How can a small helical protein complement a surface that mixes positive charge with oily side chains? That is the problem posed by this site on a bacterial addiction module antitoxin, where arginines lie among aliphatic and aromatic residues on strands and loops.

Target sequence: MNGRYRVELAESARRDLKKVSPQVKEEILAAIEELADGPRPVGCRKVRGADAYRIRVGAYRVIYQVFDVRLVVMVVRVGHRREVYRGFG

Starting minibinder, 69 residues: VEALERLVQTLEIFHSAAVIDFEEEIRETGGRISPKDVREYRRMIAGFIRKLRYYRPLLARLKRELGLQ

The predicted pose of the binder on its target:
């Protein structure tokens, strides 16, 4: 059983969070903080290409990578389900 | 090389996540996902596929030219 993970936000995720309402931001941040105690919660989905995952917070998605050796969770993107995948188009 | 590797990895992550979201929405709506949402998912996924088809060979070529694994 691994210890507690350090949760970090990539610059892209920090920018993403500035665009959501304070109430939604609180819900998302609470879900993100829970990853420190268990980075692969029930309902997470593993994505291909990395040790990375996607969780849902209402209509929003959080995409993050897990580094088990370093005990780090890196949040890469946060956004509404129709917007979170934009910006790489 | 490192910036391109991160871009390719990010594209792979986003491609996979978009496919997962699409499949889940199809399942959760019993196949009644709106045509607008279908078009948006398809557009995003196609975009990621096109970018990966472009950048993966470029990354592989650059790694060979620089003697990287």
């Amino acid at each position: 059983m691994n210890g507690r993970y350090r949760v970090e936000l990539a610059e892209s995720a920090r920018r993403d969070l500035k665009k959501v309402s304070p109430q939604v931001k609180e819900e998302i941040l609470a879900a993100i903080e829970e990853l420190a105690d268990g980075p692969r919660p029930v309902g997470c989905r593993k994505v291909r290409g990395a040790d990375a995952y996607r969780i849902r917070v209402g209509a929003y998605r959080v995409i993050y990578q897990v580094f088990d050796v370093r005990l780090v969770v890196m949040v890469v993107r946060v956004g509404h389900r129709r917007e979170v995948y934009r910006g790489f188009g | 090389v490192e910036a391109l590797e991160r871009l390719v990895q990010t594209l792979e992550i986003f491609h996979s996540a978009a496919v997962i979201d699409f499949e889940e929405e199809i399942r959760e709506t019993g196949g009644r996902i709106s045509p607008k949402d279908v078009r948006e998912y398809r557009r995003m996924i196609a975009g990621f596929i096109r970018k990966l088809r472009y950048y993966r060979p470029l990354l592989a070529r650059l790694k060979r030219e620089l003697g990287l694994q």

Every structure and outcome here is a computed prediction, with no affinity measurement behind it. Each trial mutates the incumbent, the best binder so far, and is compared with it.

## Trial 1: Positions 9 and 25

Q: Does the Gln9His, Glu25Asp variant hold on to the target more tightly?

A: Seemingly not; its predicted grip loosens. On the starting binder's first helix, Gln9 rests against target Ala50 and Glu25 forms a salt bridge with target Arg81. Aspartate keeps the charge with less reach, which might strain that bridge. However, the variant cannot be placed reliably, and either mutation could be responsible.

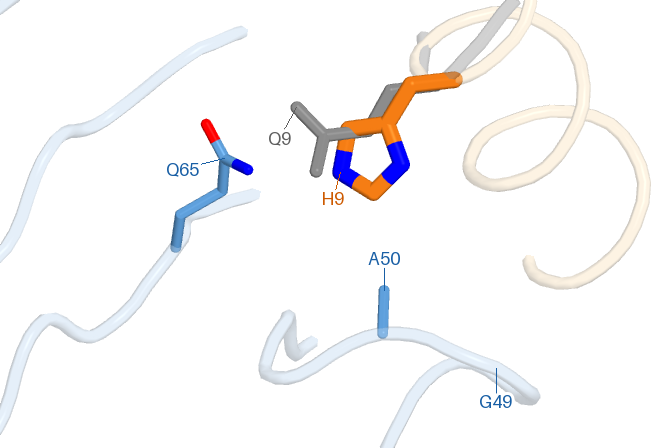
Gln9His, with the old side chain gray, the new one orange, and target Gly49, Ala50 and Gln65 blue. The close-ups each come from a single predicted structure, whose polar contacts are dashed; a bond that most other predictions lack is treated as absent in the text.

## Trial 2: Positions 13 and 36

Q: How does Ile13Lys with Lys36Arg compare with the incumbent?

A: It is predicted to underperform badly. Binder Ile13 nestles among target Val47, Ala50, Ala52 and Gln65, while binder Lys36, on the second helix, makes no lasting contact. No dependable binding arrangement emerges. Putting charge into a mostly nonpolar patch is the likelier cause, though it is not tested alone.

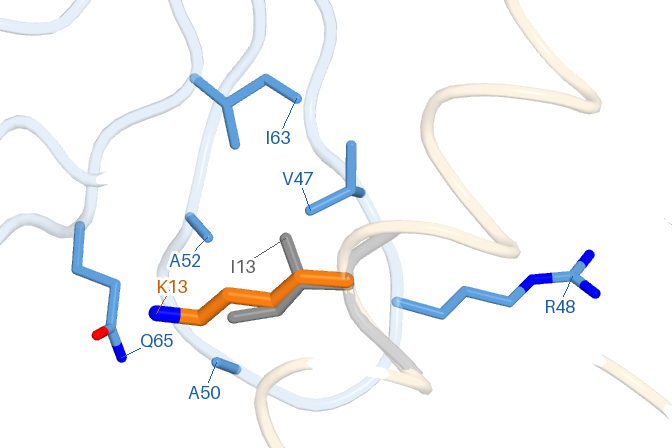
Ile13Lys, laid onto the earlier design's pose, near target Val47, Ala50, Ala52 and Gln65.

## Trial 3: Positions 13 and 40

Q: Is the Ile13Tyr, Glu40Ala variant a weaker or stronger partner?

A: Weaker, the prediction suggests, and its placement is uncertain. Tyrosine may be too bulky for the patch around target Val47 and Ala52, while alanine cannot keep binder Glu40's salt bridge to target Arg86. These possible costs cannot be separated.

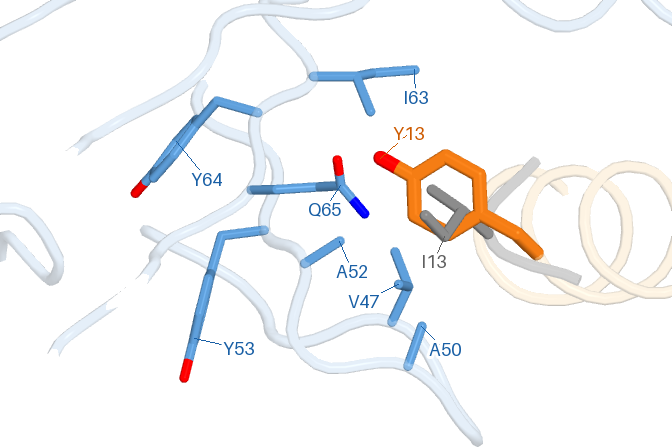
Ile13Tyr near target Val47, Ala50, Ala52 and Gln65.

## Trial 4: Position 18

Q: Is it true that Ala18Leu would leave binding unaffected?

A: No, predicted binding rises. This first-helix position touches target Tyr85 before and after, and leucine plausibly covers more of the aromatic ring. Binder Glu24 stops packing against target Arg45 but keeps their salt bridge. Ala18Leu is carried forward.

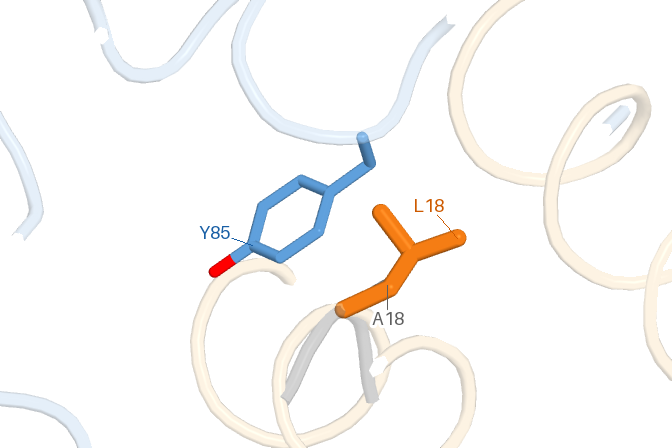
Ala18Leu beside target Tyr85.

## Trial 5: Positions 12 and 13

Q: Any binding penalty from Glu12Lys with Ile13Val?

A: Yes, a predicted penalty. Binder Glu12 only grazes target Arg48 and Gly49, whereas lysine settles against Gly49. Valine keeps target Val47 and Ala52 and adds Gly49 and a backbone-to-backbone hydrogen bond with Arg48, but loses Ala50 and Gln65. Binder Phe14 also loses target Val76. Valine may underfill the patch, or lysine may be unwelcome near an arginine.

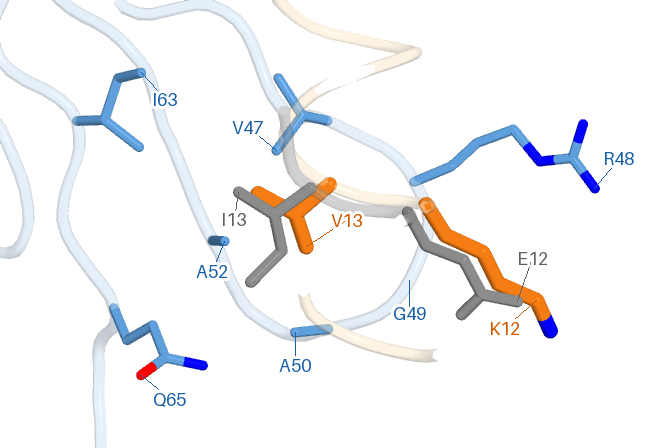
Ile13Val and Glu12Lys near target Val47, Arg48, Gly49 and Ala52.

## Trial 6: Position 20

Q: Does the Ile20Leu variant grip the target more tightly?

A: Seemingly not; its modelled hold weakens. In the incumbent, first-helix Ile20 leans on target Arg45. Leucine keeps that contact and also reaches target Val47, so the contacts alone do not explain the decline.

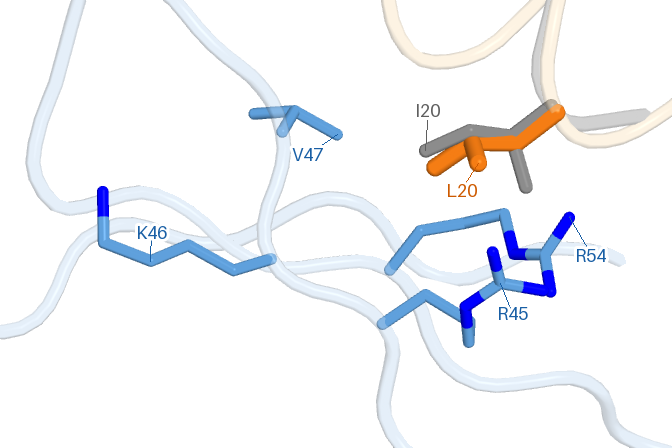
Ile20Leu near target Arg45, Lys46, Val47 and Arg54.

## Trial 7: Position 20

Q: How does Ile20Tyr fare against the incumbent?

A: It probably underperforms, by a large computed margin. Where isoleucine lies against target Arg45, tyrosine leaves the binder without a trustworthy docking position. Taken with leucine's result, this suggests that the spot is sensitive to side-chain shape.

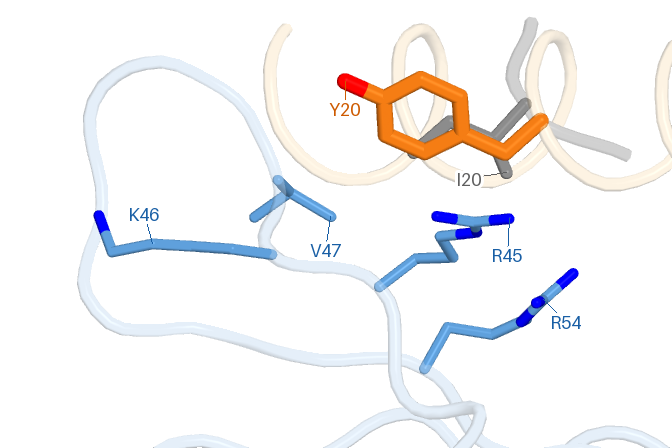
Ile20Tyr near target Arg45, Lys46, Val47 and Arg54.

## Trial 8: Position 50

Q: Is the Arg50Glu variant a weaker or stronger partner?

A: Apparently neither; predicted binding is about the same. Neither residue at this second-helix position steadily touches the target, which may be why reversing the charge brings no clear benefit, even against an arginine-rich site. The incumbent keeps Arg50.

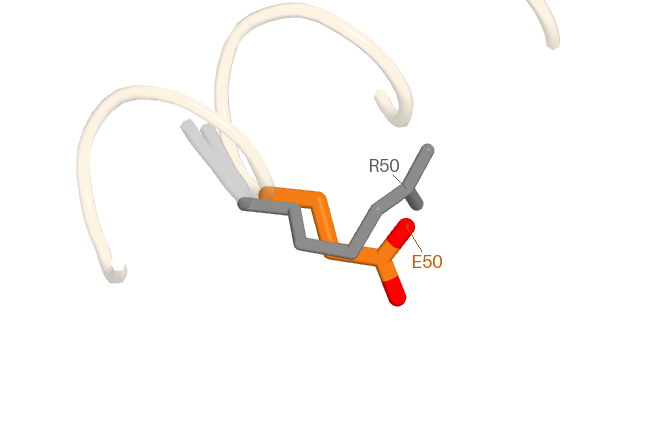
Arg50Glu, with no target residue close enough to be drawn.

## Trial 9: Position 28

Q: Would Glu28Thr leave binding unaffected?

A: No, binding is expected to drop. Binder Glu28, on the first helix, forms a salt bridge with target Arg56. Threonine, short and neutral, makes no stable contact. With nothing else mutated, the missing charge pair is the likely explanation.

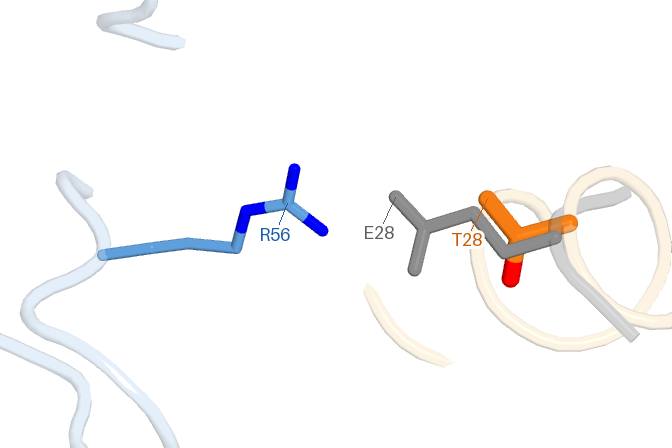
Glu28Thr near target Arg56.

## Trial 10: Positions 48 and 56

Q: Any binding penalty from Phe48Ile with Arg56Gln?

A: Yes, a computed penalty. On the binder's second helix, Phe48 meets target Phe88, a contact isoleucine does not sustain, while binder position 56 has no steady partner either way. Elsewhere, binder Phe14 trades target Val76 for Tyr85, and binder Glu40 loses its bridge to target Arg86. Lost aromatic packing is a plausible cause, but the trial does not isolate it.

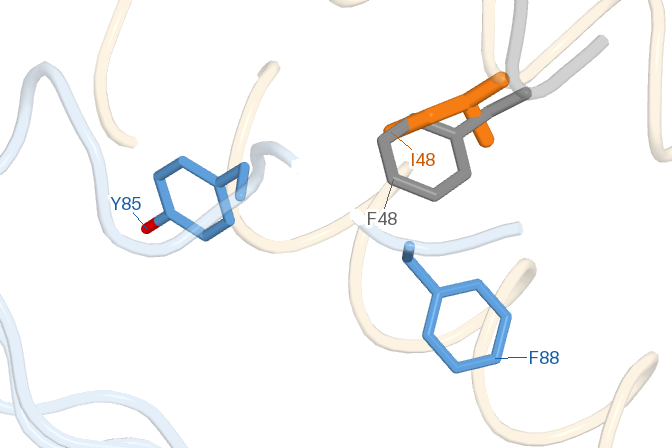
Phe48Ile near target Tyr85 and Phe88.

## Trial 11: Positions 24 and 40

Q: Does the Glu24Tyr, Glu40Gln variant hold on more tightly?

A: Seemingly not; its predicted grip loosens greatly. Binder Glu24 pairs with target Arg45, Arg54 and Arg56, and binder Glu40 with target Arg86. Both replacements are neutral, and no reliable complex emerges. Removing these salt bridges probably matters, although each mutation's share is unknown.

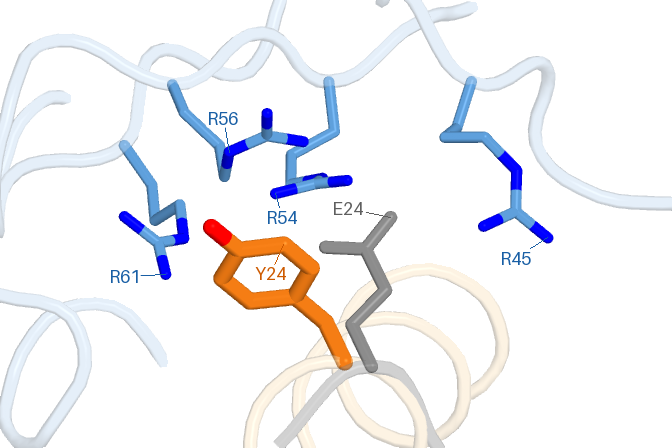
Glu24Tyr near target Arg45, Arg54, Arg56 and Arg61.

## Trial 12: Positions 9 and 21

Q: How does Gln9Tyr with Asp21Met compare with the incumbent?

A: It is predicted to fall far short. Binder Asp21 forms salt bridges with target Arg54 and Arg61 and a hydrogen bond with target Tyr85. Methionine has no carboxylate to reproduce that network, and the variant's placement is unresolved. Replacing binder Gln9, next to target Ala50, with a bulky ring may also contribute.

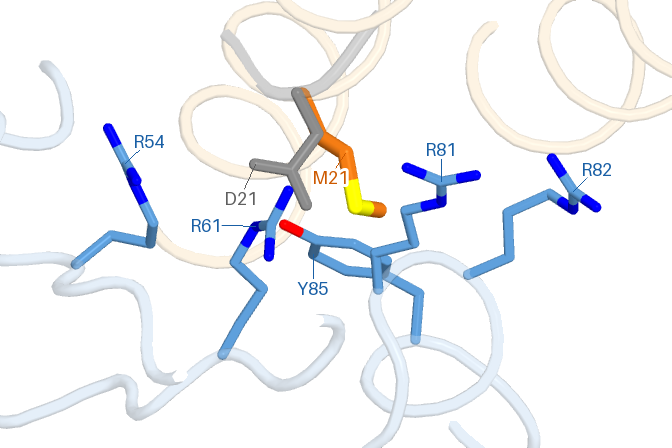
Asp21Met near target Arg54, Arg61 and Tyr85.

## Trial 13: Position 20

Q: Is the Ile20Ala variant a weaker or stronger partner?

A: Weaker, it appears from the prediction. Alanine still touches target Arg45, but binder Gln9 no longer packs against target Ala50. Since smaller, larger and differently branched replacements all fare worse, isoleucine's particular shape may help seat the helix.

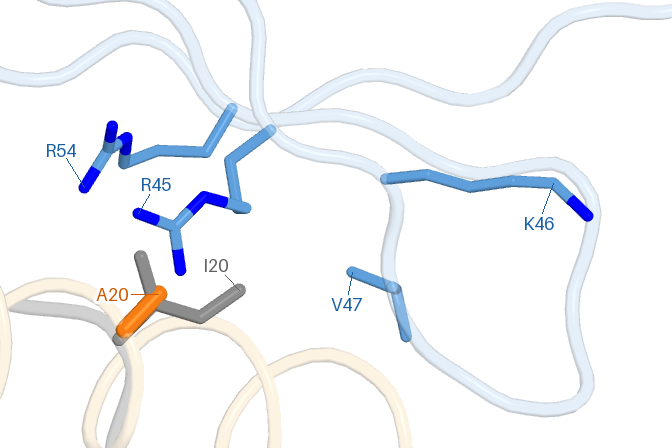
Ile20Ala near target Arg45, Lys46, Val47 and Arg54.

## Trial 14: Positions 22 and 47

Q: Is it true that Phe22Tyr with Gly47Asp would leave binding unaffected?

A: No, computed binding rises. Neither binder position, 22 on the first helix or 47 on the second, steadily contacts the target before or after, though binder Phe14 gains packing against target Tyr85. The effect may be indirect, through helix positioning or overall charge, but the contacts establish neither the cause nor which mutation helps. Both join Ala18Leu in the incumbent.

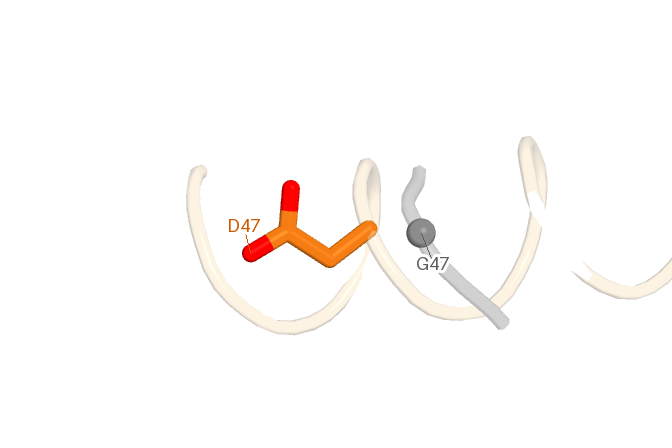
Gly47Asp, with no target residue close enough to be drawn.

## Trial 15: Position 12

Q: Any binding penalty from Glu12Thr?

A: None; it is a predicted bonus. Binder Glu12 merely brushes target Arg48 and Gly49, whereas threonine packs against both. A compact side chain seems to suit this loop better than a long, flexible one, even at the cost of a negative charge. Glu12Thr is carried forward.

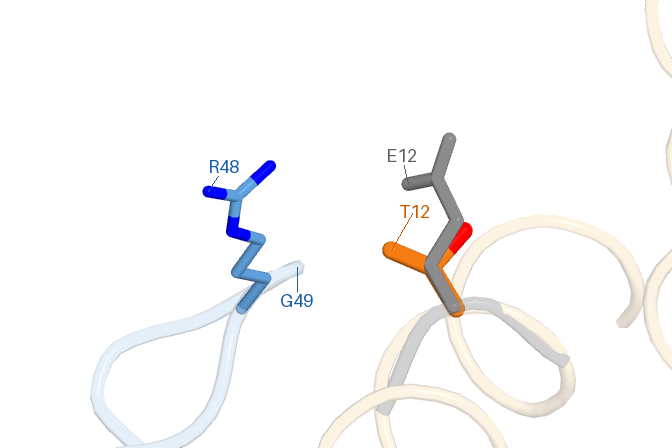
Glu12Thr beside target Arg48 and Gly49.

## Trial 16: Position 16

Q: Does the Ser16Tyr variant hold the target more tightly?

A: Seemingly not; its modelled grip loosens sharply. Binder Ser16, on the first helix, lies against target Val47 and Arg48 and hydrogen-bonds to the latter's backbone. Tyrosine keeps the packing but loses the bond. Binder Gln9 also loses its hydrogen bond to target Gly49 and its contact with Ala50, and binder Thr12 parts from target Arg48. The ring probably wedges the helix away from the loop.

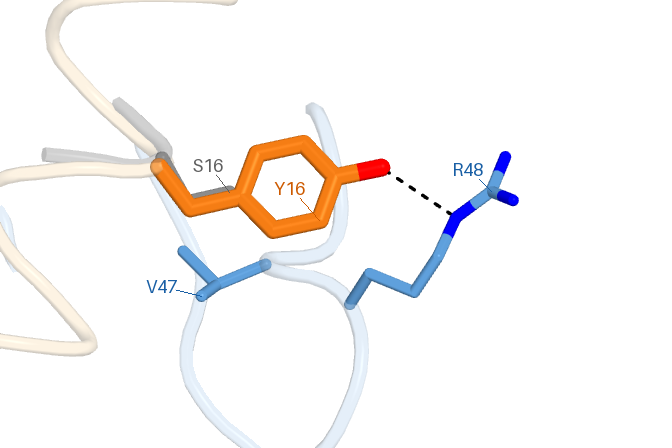
Ser16Tyr beside target Val47 and Arg48.

## What the predictions favor

The best design overall carries Glu12Thr, Ala18Leu, Phe22Tyr and Gly47Asp. It is predicted to be far better than the start, and its interface is modelled with confidence.

Final sequence: VEALERLVQTLTIFHSALVIDYEEEIRETGGRISPKDVREYRRMIADFIRKLRYYRPLLARLKRELGLQ

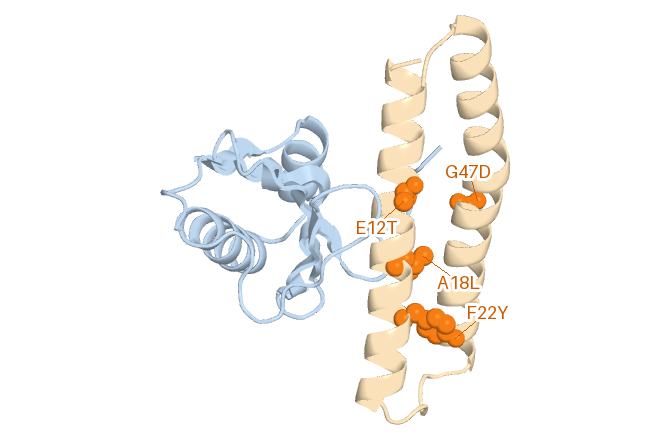
The final complex, with the target pale blue, the binder pale orange and side chains that differ from the start as orange spheres.

The predictions favor acidic side chains placed within reach of the target's arginines. Binder Asp21 and Glu24 engage the cluster of target Arg45, Arg54, Arg56 and Arg61. Binder Glu25, Glu28, Asp37 and Glu40 pair with target Arg81, Arg56, Arg82 and Arg86, respectively. Of these acids, only Glu28 is tested alone.

They also favor closely fitted nonpolar residues: binder Ile13 against target Val47 and Ala52, binder Ile20 against target Arg45, and binder Leu18 against target Tyr85. Binder Phe14 and Phe48 supply aromatic packing on target Tyr85 and Phe88. Along the target's Val47 to Ala50 loop, the preference is for compact Thr12 and Ser16 on the binder, with Ser16 and Gln9 hydrogen-bonding to the target backbone.

The changes to avoid, by these predictions, are a bulky ring at binder position 16, reshaping Ile20 and removing the charge at Glu28. With less certainty, because those mutations come in pairs, they also disfavor replacing Ile13 or Phe48 and neutralizing Asp21, Glu24 or Glu40.